# Side-chain requirements of a nanobody against a cyanovirin-N domain

The target, a cyanovirin-N domain-containing protein from Sordariomycetes: MHFTTTLASLVLLGSSTISGVEAKCFTSGITWPGGLHVFVAEVERECRCGAFAGTFRPGEVKYKCIQYGSGTKMEYSITNKNTRDSFDLQDEHCIGGLSDEIRGCSRGGSSEKSGWVFTSDPNEGRC

The starting binder, a 117-residue nanobody (VHH): QLQLVESGGGLVQAGGSLRLSCTASGSTYTMGWFRQGPGKEREFVASILISSGVIYYVDSVKGRFTISRDNAKNTLYLQMNSLKSEDTAVYYCAAKPYDPALGRFHWGKGTRVTVSS

The predicted pose of the binder on its target:
């Protein structure tokens, strides 16, 4: 019995239809307030076993605010734009989608990829 | 800048009803309601994808709360029936505008709902 990875279809359409063009980066707001690895790590935790784990129903928005120090917060969200189907967003796609906005957009960004909207947004203030 | 103005909060007895309104100042891609109870994190309540009309409710409010929209007024409603004490929270309207450069979440100032027994 051989498992053929279903990743092939994801490679075809993966983040690279690349409508994630820079027009998806926010043009105002604060920059990430530290080493990006900190924010990528927290996104990974939330994707694997936190706020973004599990099923997304059609149109569902999952949201997480994470405090950084006393004056900075990170706002993450994922929207399933699918109109009919619920999906368990695979961890690697969850992590990739949110972390691409961290690495690719110095003030955060929001991009649509294959019917999913990923947003990673550093802001002033408290959760 | 997208502005969201909520109204309709107040004090109500358990089992009662309230209707919340949220008017957006511009075009939106999604609108919804979140709530934050005392000492709790902000949690999702209900949302609509504007173009498709797809609506989602968190399980705890399903069957009791109904979301609807008046497109001509750019207004989202939340009809809350059979209210329980655990529904006590500040309710926030949330939306994402169509503009990609402003595609972050925008939040209203919130409207307080208190359910007394």
């Amino acid at each position: 019995m051989h498992f053929t990875t279903t990743l092939a279809s994801l490679v075809l359409l993966g983040s690279s239809t690349i409508s994630g063009v820079e027009a998806k980066c926010f043009t105002s707001g604060i920059t990430w307030p530290g080493g990006l690895h900190v924010f990528v790590a927290e996104v990974e935790r939330e994707c694997r076993c936190g706020a973004f784990a599990g099923t997304f129903r059609p149109g569902e928005v999952k949201y997480k605010c994470i405090q950084y120090g006393s004056g900075t917060k990170m706002e993450y969200s994922i929207t399933n734009k699918n109109t009919r189907d619920s999906f368990d967003l695979q961890d690697e796609h969850c992590i990739g989608g949110l972390s691409d906005e961290i690495r690719g957009c110095s003030r955060g960004g929001s991009s649509e990829k294959s019917g999913w909207v990923f947003t990673s947004d550093p802001n002033e203030g408290r959760c | 800048q997208l502005q969201l103005v909520e109204s309709g909060g107040g004090l109500v007895q358990a089992g009662g009803s309230l209707r919340l309104s949220c008017t957006a100042s511009g075009s939106t891609y999604t609108m919804g309601w979140f709530r934050q109870g005392p000492g709790k994190e902000r949690e999702f309540v209900a949302s609509i994808l504007i173009s498709s009309g797809v609506i989602y409710y968190v399980d705890s409010v399903k069957g009791r709360f109904t979301i609807s929209r008046d497109n001509a007024k750019n207004t989202l409603y939340l009809q809350m029936n059979s209210l329980k004490s655990e529904d006590t929270a500040v309710y926030y309207c949330a939306a994402k505008p169509y503009d990609p450069a402003l595609g972050r979440f925008h939040w209203g100032k919130g409207t307080r709902v208190t359910v007394s027994s």

The site spanned several target strands and their adjoining loops. Binder Phe34, Phe105 and Trp107 covered the strand surface around target Val61 and Tyr63, while binder Tyr29 lay against Lys81 and Val117. Polar links joined binder Glu41, Tyr56, Lys96 and Arg104 to target Lys64, Glu60, Thr119 and Asp121, respectively. Numbering is sequential along each chain and follows no antibody scheme.

All structures and outcomes below were computed predictions of the interface, not measurements.

## 1. Positions 29 and 103

The first mutant changed tyrosine 29 to tryptophan and glycine 103 to alanine. Tyr29 had rested on target Lys81 and Val117, while Gly103 grazed Phe26 and Ser110. Carrying both swaps, the nanobody was predicted to bind far more strongly, and it became the current lead.

Trp29 kept both partners and added target Thr79, binder Phe44 gained contact with target Val61, and Ala103 remained peripheral. The larger ring plausibly covered the strands better, although alanine may also have stiffened its loop.

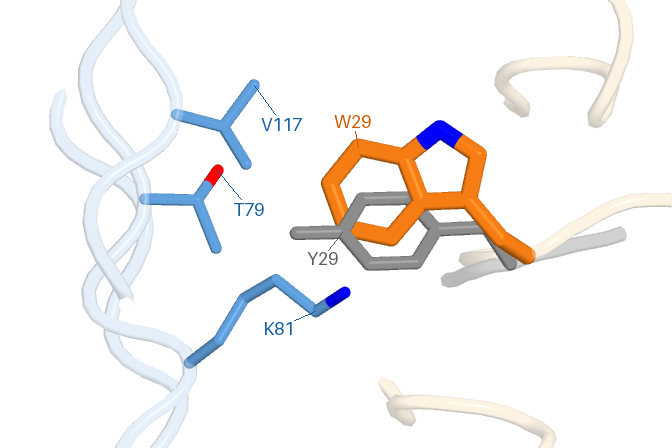
Tyrosine 29 to tryptophan, with the old side chain gray, the new one orange, and target Thr79, Lys81 and Val117 blue. Each close-up shows one of several predicted models, with close polar atoms joined by dashes; the description keeps to bonds found in a majority of the models.

## 2. Positions 100 and 104

Proline 100 to threonine was paired with arginine 104 to tyrosine. Pro100 had touched target Lys24. Arg104 had lain against target Phe26, formed a salt bridge with Asp121 and hydrogen-bonded to the Ser28 and Arg107 backbones. The computed binding outlook was strongly negative.

No reliable pose emerged. Tyrosine cannot form the salt bridge, a likely cost, though losing proline's rigidity may also have mattered.

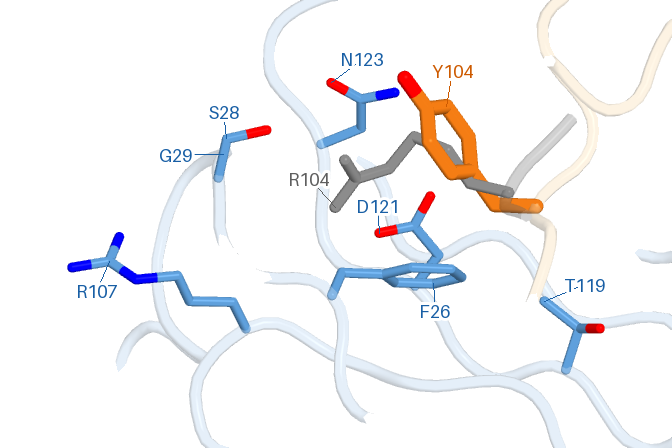
Arginine 104 to tyrosine near target Phe26, Ser28 and Asp121.

## 3. Positions 56 and 104

This mutant combined tyrosine 56 to lysine with arginine 104 to valine. Tyr56 had contacted target Arg57 and Gly59 and hydrogen-bonded to Glu60, while Arg104 paired with Asp121. Next to the current lead, the mutant was predicted to bind far worse.

The binder could not be placed with confidence. Valine lacks arginine's reach and charge, and Lys56 may have been repelled by target Arg57.

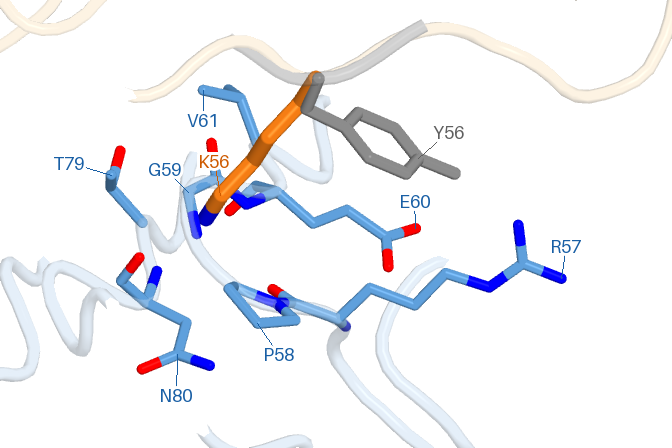
Tyrosine 56 to lysine, overlaid on the earlier pose beside target Arg57 and Glu60.

## 4. Position 102

Leucine 102 to aspartate altered a residue that only brushed target Phe26. In the computed assessment, this mutant outperformed the current lead and replaced it.

Asp102 lightly touched target Phe26 and Ser28, too little to explain the gain. A charged group may simply have suited a little-buried position better than leucine.

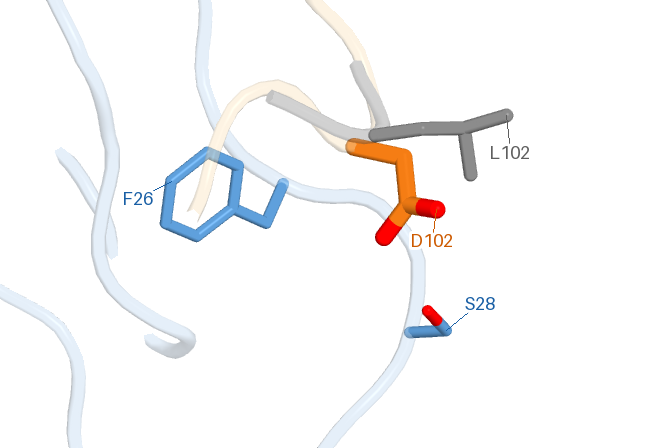
Leucine 102 to aspartate near target Phe26 and Ser28.

## 5. Positions 54 and 56

Valine 54 to threonine accompanied tyrosine 56 to tryptophan. Val54 had sat against target Pro58 and Thr83, and Tyr56 against Arg57 and Glu60. Predicted binding was severely impaired.

Thr54 kept only Pro58, Trp56 kept both neighbours but lacked the Glu60 hydrogen bond, and binder Phe44 left target Val61. Thinner packing and an unreplaced polar link could each have contributed.

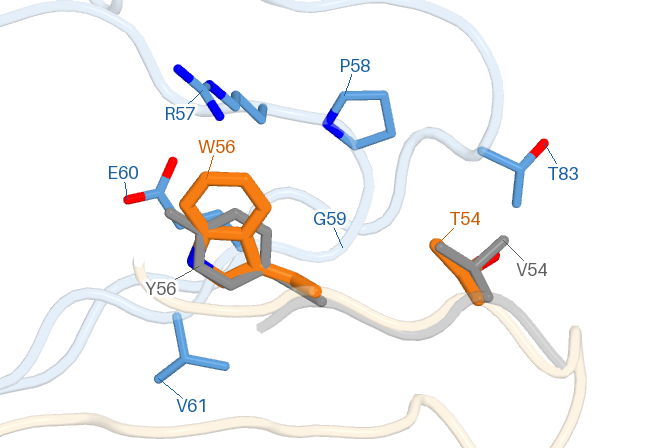
Tyrosine 56 to tryptophan and valine 54 to threonine, with target Arg57, Pro58, Glu60 and Thr83.

## 6. Positions 56 and 104

Tyrosine 56 to tryptophan recurred, now with arginine 104 to leucine. The old residues had bonded to target Glu60 and Asp121, respectively. The complex was expected to be far looser than with the current lead.

Its geometry was uncertain, but leucine offers no polar partner to target Asp121 or the Ser28 backbone, which probably compounded any cost at position 56.

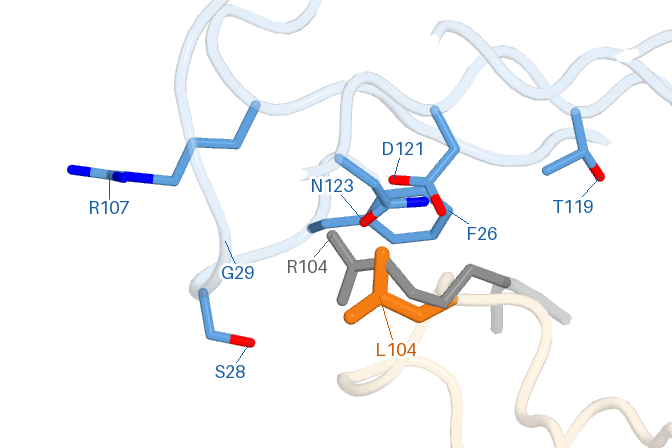
Arginine 104 to leucine, overlaid on the earlier pose near target Phe26, Ser28 and Asp121.

## 7. Positions 96 and 105

The next swaps were lysine 96 to leucine and phenylalanine 105 to tyrosine. Lys96 had hydrogen-bonded to target Ser77 and Thr119, while Phe105 nestled against Val61, Tyr63 and Ser77. Carrying both, the nanobody was predicted to be a weaker binder than the current lead.

It adopted a different pose, with Leu96 against target Glu42 and Arg45, and Tyr105 among Val38, Glu42 and Ile66 to Tyr68. New hydrogen bonds there apparently did not make up for the original arrangement.

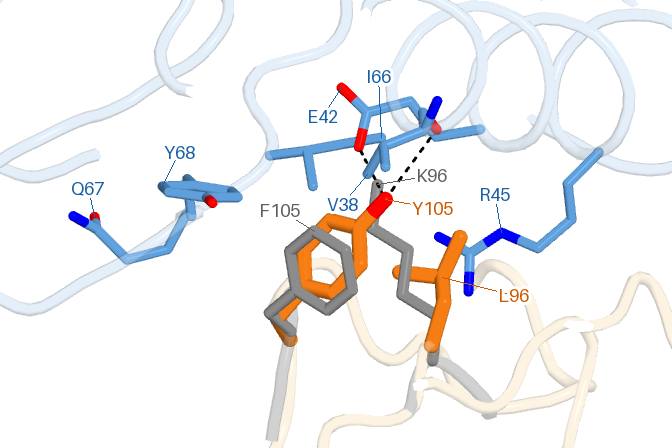
Phenylalanine 105 to tyrosine and lysine 96 to leucine near target Val38, Glu42 and Arg45, with the old binder overlaid on the new pose.

## 8. Positions 100 and 105

Proline 100 to tryptophan was combined with phenylalanine 105 to asparagine. Pro100 had skimmed target Lys24 to Phe26, and Phe105 had covered Val61, Tyr63 and Ser77. The modelled outlook for binding was very unfavourable.

The pose shifted: Trp100 met target Ser114 and Trp116, Asn105 had no stable partner, and binder Ala101 lost its packing against target Thr27. Removing one ring and adding another elsewhere may have drawn the binder out of register.

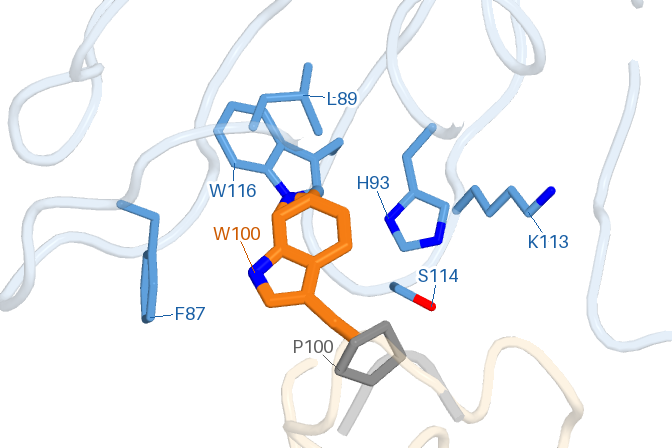
Proline 100 to tryptophan near target Ser114 and Trp116, with the old binder overlaid on the new pose.

## 9. Positions 101 and 103

This mutant changed alanine 101 to leucine and alanine 103 to isoleucine. Ala101 had fitted against target Thr27, sharing a backbone hydrogen bond, while Ala103 grazed Phe26, Ser110 and Thr119. Relative to the current lead, predicted binding was far worse.

Leu101 lost hold of Thr27, although Ile103 packed against target Ser110 and binder Ser47 bonded to the target Gly59 backbone. The added bulk probably kept the binder loop from lying close.

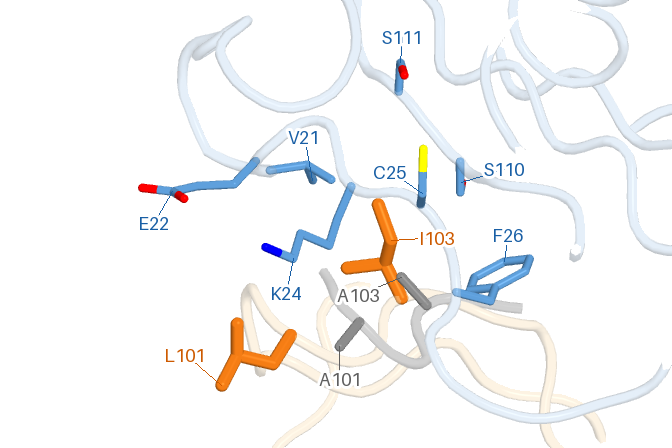
Alanine 103 to isoleucine and alanine 101 to leucine near target Lys24, Phe26 and Ser110.

## 10. Positions 56 and 101

Tyrosine 56 to lysine and alanine 101 to methionine replaced the hydrogen-bonding partners of target Glu60 and Thr27, respectively. As modelled, the mutant fell far short of the current lead.

No dependable pose was found, even with binder Arg104 intact. Positive charge beside target Arg57 and crowding at Thr27 were both plausible causes.

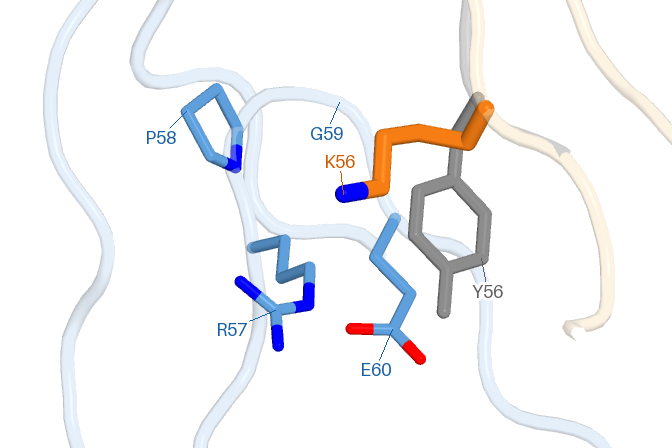
Tyrosine 56 to lysine beside target Arg57 to Glu60.

## 11. Positions 98 and 105

Tyrosine 98 to asparagine came with phenylalanine 105 to asparagine. Tyr98 had no consistent target contact, whereas Phe105 lay on target Val61, Tyr63 and Ser77. Binding was predicted to be greatly impaired.

The binder's placement was unresolved. Loss of the Phe105 ring, shared with mutant 8, was a likely cause, though Tyr98 may have supported the loop internally.

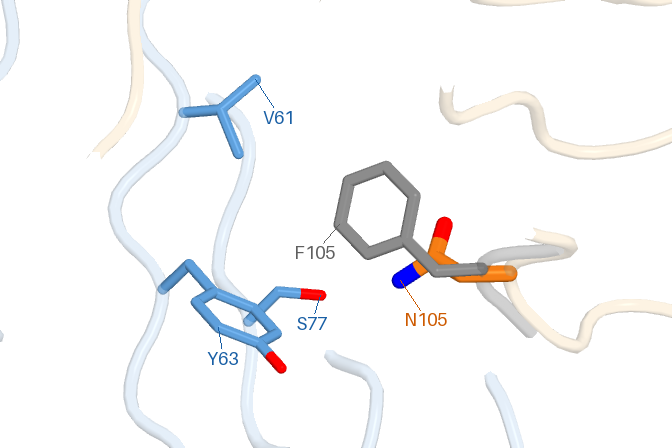
Phenylalanine 105 to asparagine, overlaid on the earlier pose at target Val61, Tyr63 and Ser77.

## 12. Positions 51 and 56

Serine 51 to aspartate was paired with tyrosine 56 to aspartate. Ser51 had no lasting target contact, while Tyr56 touched target Arg57 and hydrogen-bonded to Glu60. The complex was predicted to be tighter, and this mutant became the current lead.

Asp56 formed a salt bridge with target Arg57, taking over from binder Asp59, and the backbone of binder Tyr57 gained a hydrogen bond to the same arginine. These links apparently outweighed the nearby like charge of target Glu60. Asp51 found no partner, but an indirect contribution could not be excluded.

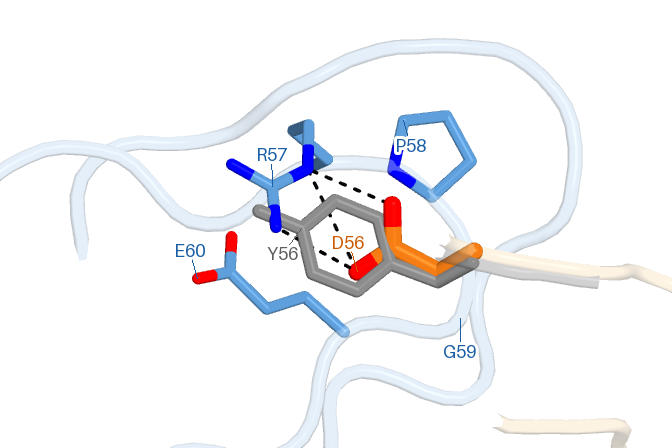
Tyrosine 56 to aspartate beside target Arg57 to Glu60.

## 13. Positions 103 and 104

Alanine 103 to valine accompanied arginine 104 to leucine. Ala103 had made only glancing contacts, whereas Arg104 engaged target Phe26, Ser28 and Asp121. With these swaps, the nanobody was expected to bind far more weakly than the current lead.

No trustworthy pose resulted, as in mutant 6, which suggested that hydrophobic bulk could not replace arginine's polar bonds.

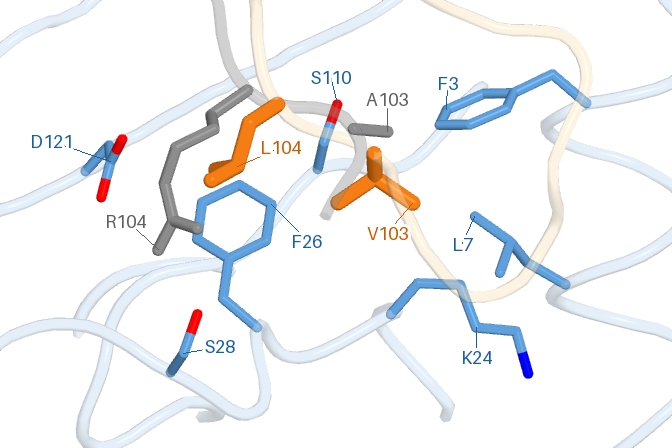
Arginine 104 to leucine and alanine 103 to valine near target Phe26, Ser110 and Asp121.

## 14. Positions 52 and 104

This mutant changed serine 52 to aspartate and arginine 104 to tyrosine. Ser52 had brushed target Thr83, and Arg104 had linked Asp121 with the Ser28 backbone. The predicted binding outlook was much poorer.

The complex had no well-defined pose. Tyr104, shared with mutant 2, was the likelier cause, although it was never tested alone.

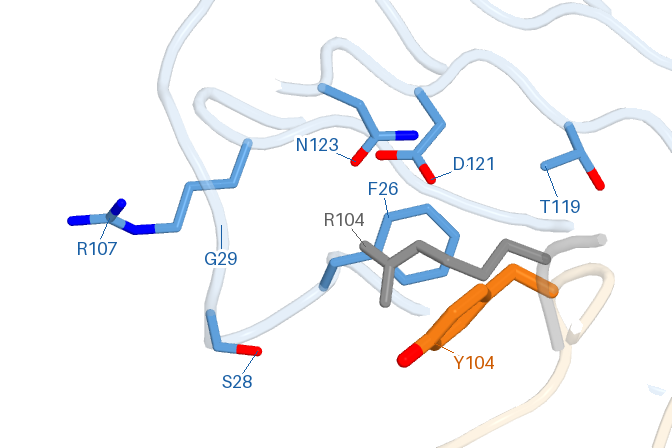
Arginine 104 to tyrosine among target Phe26, Ser28, Arg107 and Asp121.

## 15. Position 104

A single swap, arginine 104 to glutamate, reversed the charge facing target Phe26, Ser28 and Asp121. Next to the current lead, the mutant was computed to bind far worse.

It could not be positioned reliably, and here position 104 alone was responsible. Glutamate would be expected to repel Asp121 and cannot donate a hydrogen bond to the Ser28 backbone.

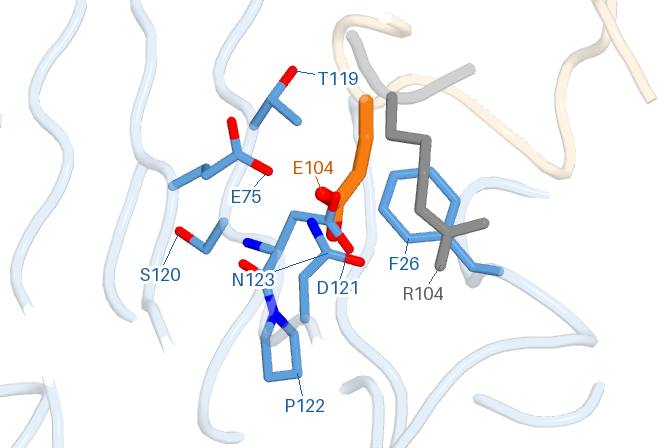
Arginine 104 to glutamate, overlaid on the earlier pose near target Phe26, Glu75 and Asp121.

## 16. Positions 56 and 96

Aspartate 56 to alanine was combined with lysine 96 to isoleucine. Asp56 had paired with target Arg57, and Lys96 with Ser77 and Thr119. In the prediction, the mutant greatly underperformed the current lead.

Ala56 touched only target Glu60, and Ile96 had no stable contact. Binder Asp59 regained target Arg57 and binder Ser47 bonded to the target Gly59 backbone, but these seemingly could not offset the lost polar links.

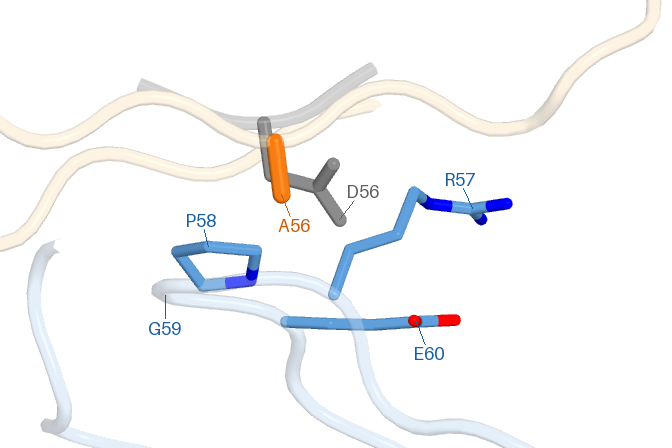
Aspartate 56 to alanine beside target Arg57 to Glu60.

## 17. Positions 96 and 100

Lysine 96 to tyrosine came with proline 100 to asparagine. Lys96 had bonded to target Ser77 and Thr119, while Pro100 skimmed Lys24 to Phe26. The modelled complex was far looser than with the current lead.

Tyr96 kept both hydrogen bonds, and binder Asn100, Asp102 and Ser47 gained others to target Lys24, Ser28 and Gly59, respectively. However, binder Ala101 lost target Thr27, and binder Phe44 lost target Val61. Tyrosine's bulk or the missing proline may have distorted the loop despite the added bonds.

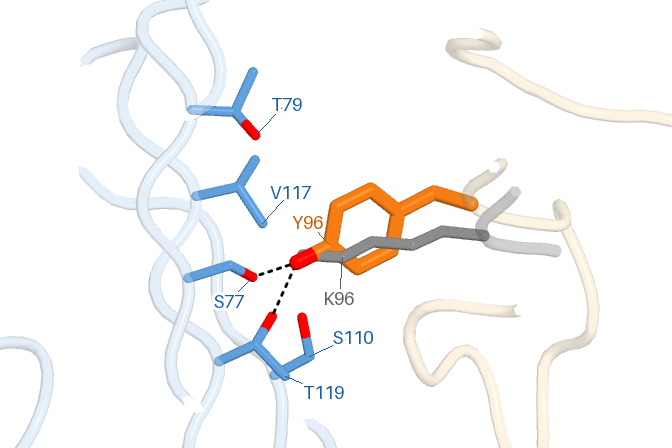
Lysine 96 to tyrosine near target Ser77, Val117 and Thr119.

## The resulting design and the target's preferences

Mutant 12 was the best design, with far better predicted binding than the start and a confidently modelled interface. It carried Trp29, Asp51, Asp56, Asp102 and Ala103.

Final sequence: QLQLVESGGGLVQAGGSLRLSCTASGSTWTMGWFRQGPGKEREFVASILIDSGVIDYVDSVKGRFTISRDNAKNTLYLQMNSLKSEDTAVYYCAAKPYDPADARFHWGKGTRVTVSS

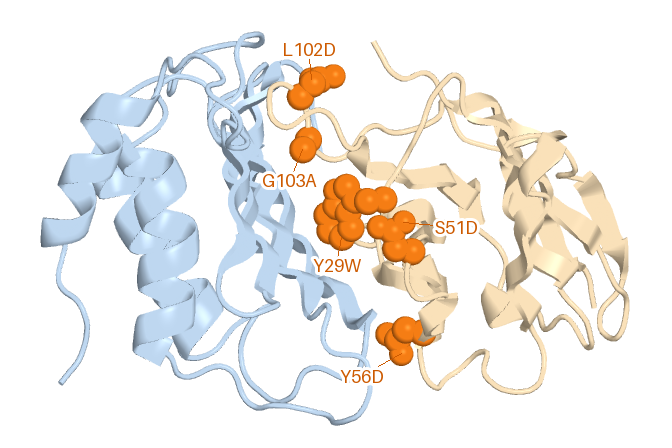
The final complex, with the target pale blue, the binder pale orange and side chains that differ from the start as orange spheres.

The predictions most clearly favoured arginine at binder position 104, against target Phe26, Ser28 and Asp121. Largely on the evidence of paired swaps, they also favoured tryptophan at 29 over target Thr79, Lys81 and Val117, phenylalanine at 105 on Val61 and Tyr63, and valine at 54 against Pro58 and Thr83. The preferred polar partners were aspartate at 56 for target Arg57 and lysine at 96 for target Ser77 and Thr119. Beside target Thr27, the binder loop fared best with Pro100, small residues at 101 and 103, and aspartate rather than leucine at 102.

The predictions disfavoured mutants that replaced Arg104, removed the ring at 105, placed lysine or tryptophan at 56, or enlarged Ala101. New contacts did not rescue predicted binding when the pose moved or the close fit against target Thr27 was lost.